Side-chain changes in a minibinder against a cytidine deaminase

The target is a cytidine deaminase from the Parcubacteria group, or possibly one domain of it: MKTVKGKQIRPSWEEMGMEMAELMAKRSVCLHYQVGASFWRGNKPLVSGYNGPPRRIVHCSEVGCAKETGDNGGKCRGAHAEMNAIVNAALHGISIGGATVYCSYRPCLECSKHLINAEVVRFVYKYDYDKELEATEMLKAAGIELLKYSDFLKALGKGVIK

The starting binder has 74 residues: GYEEIKELMLKLFGEYWSEAFIDIDLEVLLDDEFSDDFIDFLEKFFDYMGDYDEEDEEDFEELVELIREYAKNN

Here is the predicted structure of the unmutated complex.
């Protein structure tokens, strides 16, 4: 157990959610982007995922990125972290409706469509990536909150988000 | 081994974590390369829950030892 003298270091549930997403990202074998996602309902983790090739498919860390080597028709082998988490939920019969998603990076447009249909209510990301305005617009039109992690923590501290 | 780790994870964290989360995501976090980071995460989670008694502390210490032993074999 770890404390700092005179201070209690106790992460909030929201910090735990992002920490889990970042821990999952460390498992990624992608040479360019290590992405992790963690789906939570309140203080309960539901499912998680990270980007990478499907199970039983060769790892990019072992053979190089297919977009650079020309393997796999020159196309990325990896599935996205968000989508892998949704697939894990489907594989194991876990309801993810109403979840808050913590992810190291912003969702792409394709993942945004699936997140909407999964009825998640909030997506919190830590790092900016490429700006996909279409993803942002679609999530907003569907009523899903898309928040940068630093802004999310500020809003929680001020009581603006419930 | 892995099954004992899973049993202690369910005992300590099953009220909060889904059983499927423990079953699915646990194995990927027990890799030797990441087990120390995972232990650090578990310590924060254990501390955050706050209401664990002396028996729970003993179980958590055993869990950490089992994770470290399991990770050595990677």

The site centres on a helical stretch of the target, where W13, M16, M20, L23 and M24 form a nonpolar strip edged by the charged E19, K26 and R27. Nearby lie target strand residues K44 to S48 and Y50, along with N88 and H92 on another helix. The starting binder meets this surface mainly with its second helix (F21, I24, V28, L29), its third helix (D37, F41, K44, F45, Y48, M49) and the adjoining loops.

All structures and binding outcomes here are computational predictions, not measured results. Each mutant is made from, and compared with, the best design so far, called the parent.

The binder change V28->W scores below the parent. Valine 28, in the second helix, rests against target M24 and Y50, and its backbone forms a hydrogen bond with target R27. The model cannot place the tryptophan mutant reliably, so its contacts are unknown, but a double ring may be too bulky for the space that valine occupies.

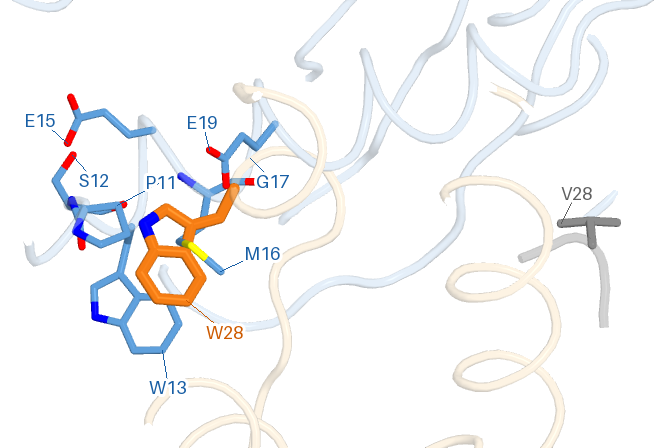
Binder V28->W laid onto the parent's pose, with the old side chain in gray, the new one in orange, and target residues including W13, M16 and E19 in blue. Here and below, any dashes link polar atoms that lie close in one sampled model; a bond that most other predictions lack is treated as absent in the text.

V28->E is expected to hurt binding. This mutant also lacks a trustworthy bound structure. Although glutamate could in principle pair with target R27, it would put a charge against target M24 and Y50, and the cost of stripping water from that charge may outweigh any attraction. Valine stays.

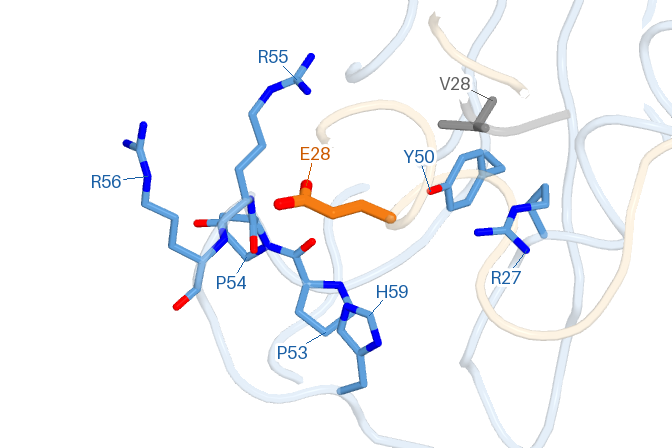
Binder V28->E laid onto the parent's pose, with target R27, Y50 and R55.

E57->Y, in the binder's fourth helix, scores above the parent. Neither side chain makes lasting contact with the target, so the effect is presumably indirect. Elsewhere, binder Y16 reaches target N43, binder I24 reaches target V47, and binder E27 forms a salt bridge with target R55, while the hydrogen bond from binder D25 to target S48 is among the losses. The contacts do not show how position 57 brings this about. The mutant becomes the parent.

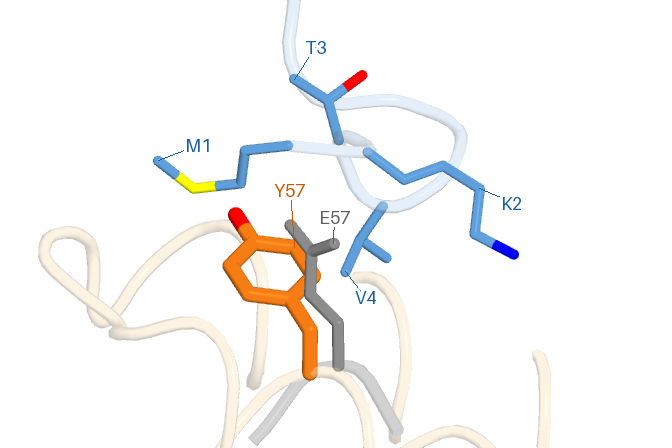
Binder E57->Y, with target M1, K2, T3 and V4.

With F45->N, the design is far less likely to bind, by the model. In the parent, this third-helix phenylalanine lies against target W13, M16 and W40, a patch of aromatic rings and methionine that suits a large nonpolar partner. The mutant has no dependable placement on the target. Asparagine is small and polar, and probably leaves the patch poorly covered.

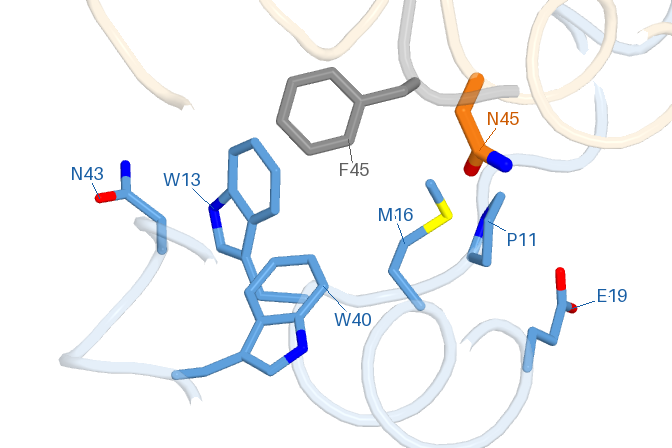
Binder F45->N laid onto the parent's pose, with target W13, M16 and W40.

D37->E scores far below the parent. Aspartate 37, in the third helix, touches target L23 and forms a salt bridge with target K26. Glutamate keeps both interactions and also leans against that lysine, so the local contacts do not explain the drop. Farther off, binder S18 loses its backbone hydrogen bond with target P45, binder E27 its salt bridge with target R55, and binder V28 its contact with target M24. One possibility is that fitting in the extra methylene group nudges the rest of the binder out of place.

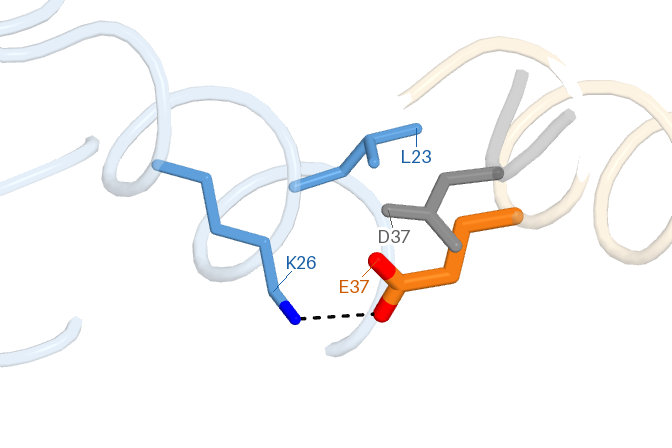
Binder D37->E, with target L23 and K26.

V28->I scores about level with the parent. Like valine, isoleucine touches target M24, R27 and Y50 and keeps the backbone hydrogen bond to that arginine. Binder W17 and F41 pick up contacts with target M20 and L23, respectively, while binder S18 loses its hydrogen bonds to the target strand. Set beside tryptophan and glutamate, this suggests that the position suits a compact, branched, nonpolar residue. The change is not carried forward.

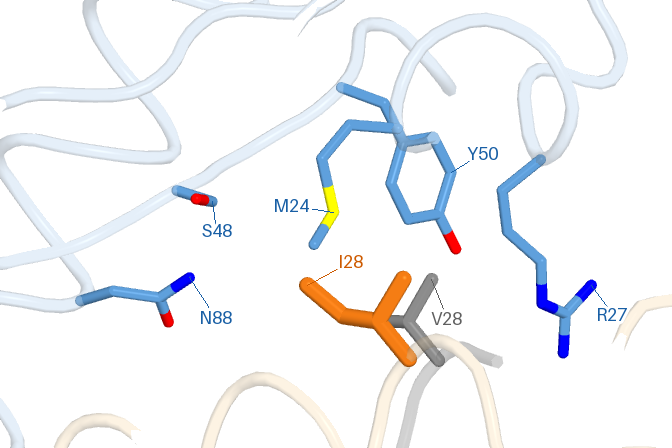
Binder V28->I, with target M24, R27 and Y50.

W17->F is expected to hurt binding badly. Both rings, on the loop before the binder's second helix, sit against target P45. The difference appears nearby: binder F21 comes away from target P45, L46 and V47, while binder D25 gains contacts with target M24 and S48. The larger tryptophan may act as a spacer that keeps binder F21 seated on the strand. It remains in the parent.

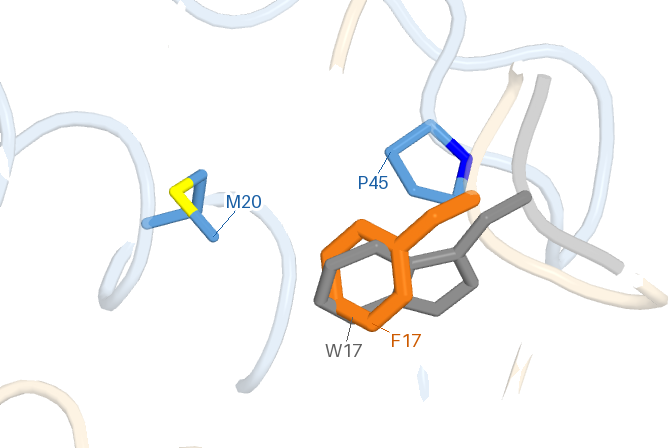
Binder W17->F, with target M20 and P45.

L29->F makes the design more likely to bind, by the model. Leucine 29, in the second helix, touches only target L23 in the parent, whereas phenylalanine spans target L23 and M24. Aromatic rings pair well with methionine, and broader cover of the nonpolar strip is a plausible source of the gain. Binder Y16 also reaches target W13 and binder F41 reaches target L23, although binder S18 gives up its hydrogen bonds to the strand. The parent now carries E57->Y and L29->F.

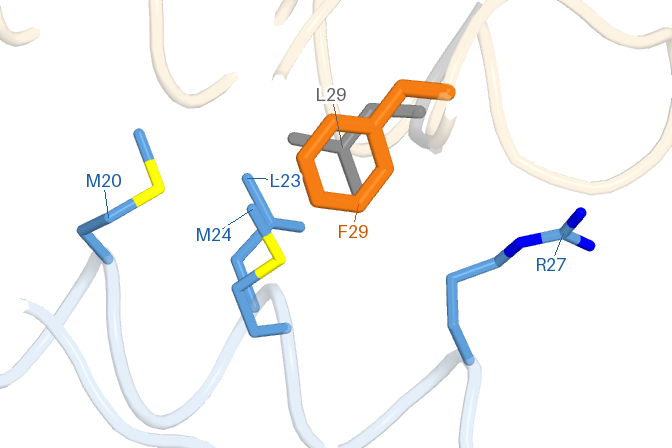
Binder L29->F, with target M20, L23, M24 and R27.

F45->V scores below this parent. Valine keeps the contact with target M16 but falls short of target W13 and W40, and binder K44 loses touch with target M16. Together with the asparagine mutant, this suggests that being nonpolar is not enough here: the side chain also needs the size to reach the tryptophans.

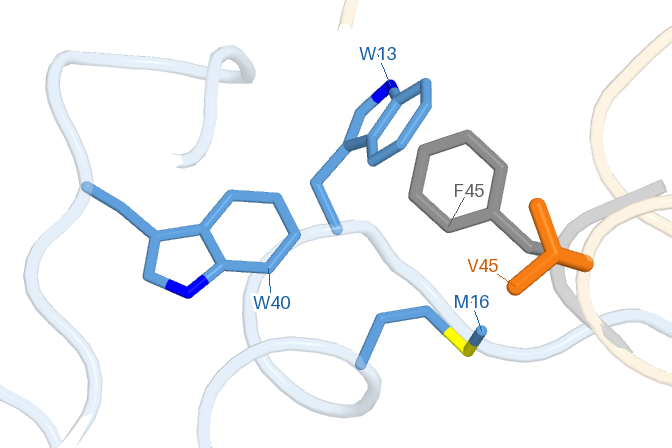
Binder F45->V, with target W13, M16 and W40.

The mutant Y16->E, changed in the first helix, scores far below the parent. Tyrosine touches target W13 and N43, and glutamate retains only the tryptophan contact. The second helix also rearranges, with binder A20 leaving target H92 and binder I24 trading target V47 and N88 for I94. A charge beside a nonpolar ring may be unfavorable enough to alter how the binder sits. Tyrosine is retained.

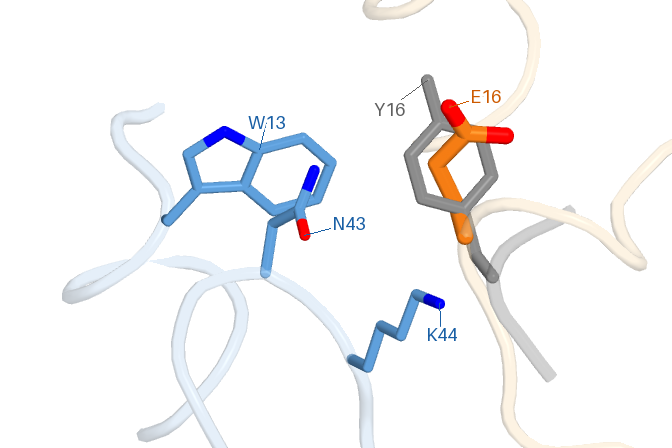
Binder Y16->E, with target W13, N43 and K44.

F41->I is expected to hurt. From the third helix, phenylalanine lies across target M16, E19, M20 and L23, in the middle of the strip. Isoleucine no longer reaches target M16, and a new contact between binder D37 and target L23 does not make up the difference. As at binder position 45, a smaller aliphatic side chain seems a poor substitute for a broad ring.

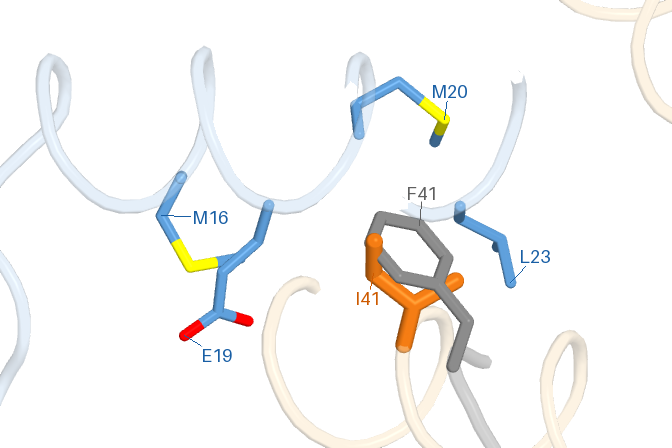
Binder F41->I, with target M16, E19, M20 and L23.

By the model, D31->E leaves the design much less likely to bind. Either acid, in the loop after the second helix, forms a salt bridge with target R27. With glutamate, however, binder I24, E27 and V28 lose their respective contacts with target V47, R55 and M24, even as hydrogen bonds to target S48 and W13 appear. Holding the same salt bridge with a longer side chain may displace the second helix. The aspartate stays.

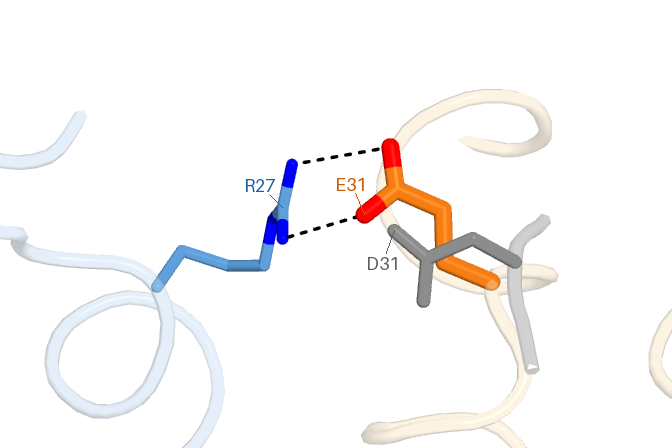
Binder D31->E, with target R27.

W17->F, now made in the parent that carries F29, scores far below it. The contact with target P45 survives, but the binder shifts on the target: binder Y16 leaves target N43, and binder F21 leaves target L46 and V47. Seeing binder F21 disturbed in both backgrounds supports the idea that the tryptophan helps position it.

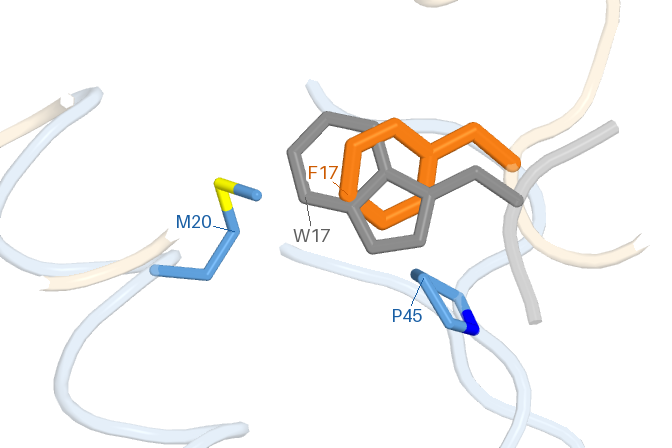
Binder W17->F, with target M20 and P45.

W17->Q is expected to hurt a great deal. The model finds no convincing arrangement for the complex, so no new contacts can be read. Glutamine can donate a hydrogen bond, as tryptophan can, but has no ring to lay against target P45. Since phenylalanine also scores poorly, the full size and shape of the indole probably matter.

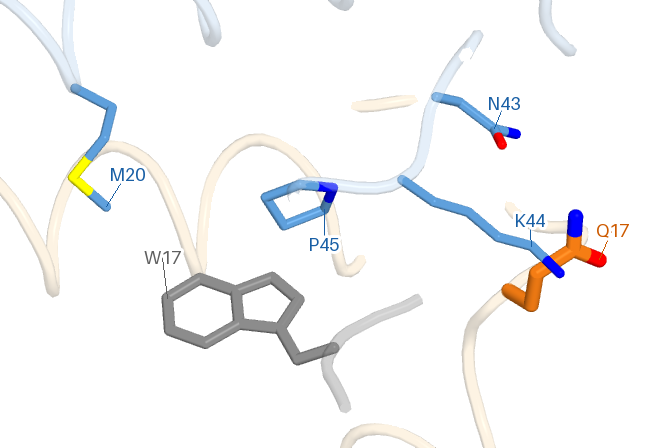
Binder W17->Q laid onto the parent's pose, with target M20, N43, K44 and P45.

V28->I, this time next to binder F29, leaves predicted binding essentially unchanged. Isoleucine again reproduces valine's contacts with target M24, R27 and Y50. Binder W17 gains target M20, while binder I24 loses target V47 and N88. The extra carbon appears to be tolerated without benefit, and the parent keeps valine.

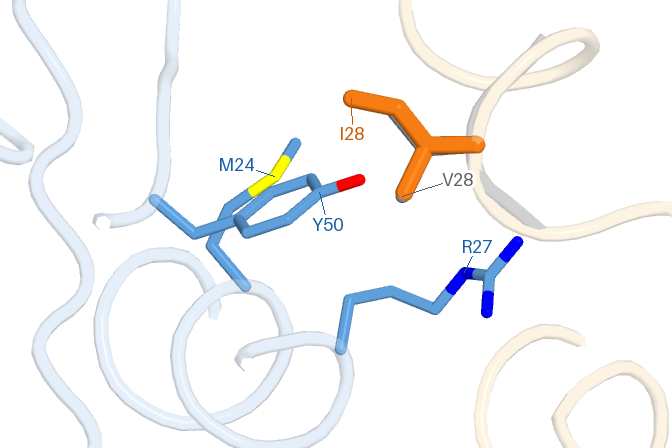
Binder V28->I, with target M24, R27 and Y50.

F34->D scores above the parent. Phenylalanine 34, in the loop before the third helix, lies against target K26 and R27, whereas aspartate has no persistent partner on the target. Binder S18 regains hydrogen bonds to the backbone of target P45 and L46. Meanwhile, binder Y16 leaves target W13 and N43, and binder D31 loses its salt bridge with target R27. An acid may suit this positively charged edge even at a distance, or removing the ring may let the binder settle toward the strand; the contacts cannot distinguish the two. The change is carried forward.

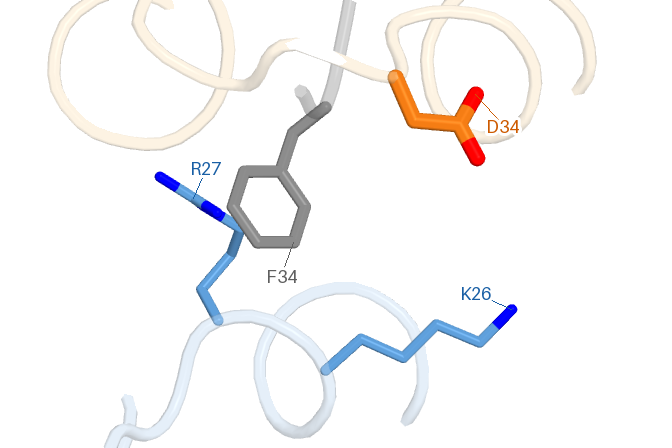
Binder F34->D, with target K26 and R27.

The binder change K44->Y scores far below the new parent. This third-helix lysine runs alongside target M16 and E19 and forms a salt bridge with the glutamate. Tyrosine touches target P11 and M16 but abandons target E19, and binder D37 loses contact with target L23. The missing charge pair is the likeliest cause, and the change is dropped.

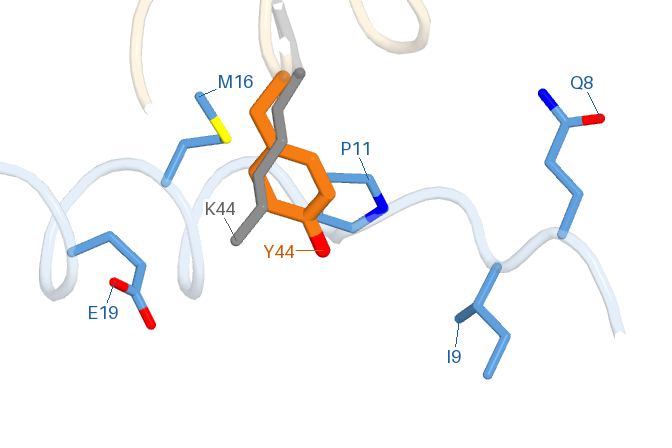
Binder K44->Y, with target P11, M16 and E19.

The best design combines L29->F, F34->D and E57->Y. It scores far above the starting binder, and its interface is predicted with confidence. Its sequence is: GYEEIKELMLKLFGEYWSEAFIDIDLEVFLDDEDSDDFIDFLEKFFDYMGDYDEEDYEDFEELVELIREYAKNN

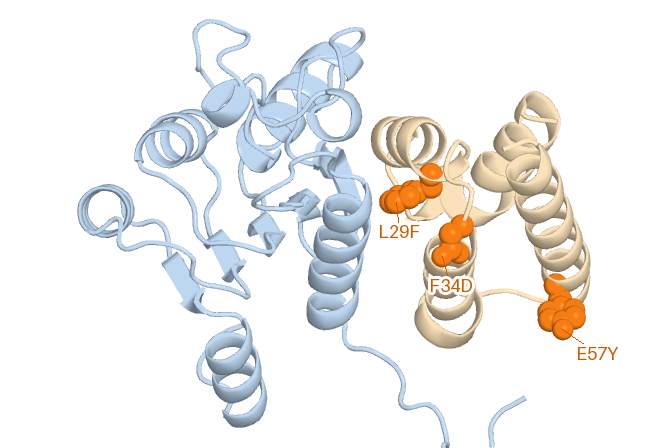
The whole final complex, with the target in pale blue, the binder in pale orange, and the side chains that differ from the start as orange spheres.

Against this target, the predictions favor a binder that covers the nonpolar strip from target W13 to M24 with broad rings, supplied here by phenylalanines at binder positions 29, 41 and 45. Along the target strand, they favor tryptophan at binder position 17, with binder F21 seated on target P45 to V47. Binder position 28 suits valine or isoleucine. At the charged edges, the preferred binder residues are lysine at 44, facing target E19, and aspartates at 31, 34 and 37, near target K26 and R27. In the final model, binder D32 pairs with target R27 and binder E27 with target R55. Tyrosine at binder position 57 is also favored, for reasons the contacts leave open.

The binder changes to avoid, by the same predictions, are smaller side chains at 17, 41 or 45, a bulky ring or an acid at 28, an acid at 16, and an aromatic replacement for the lysine at 44. Even lengthening aspartate to glutamate at 31 or 37 is expected to hurt badly, although the local salt bridge survives.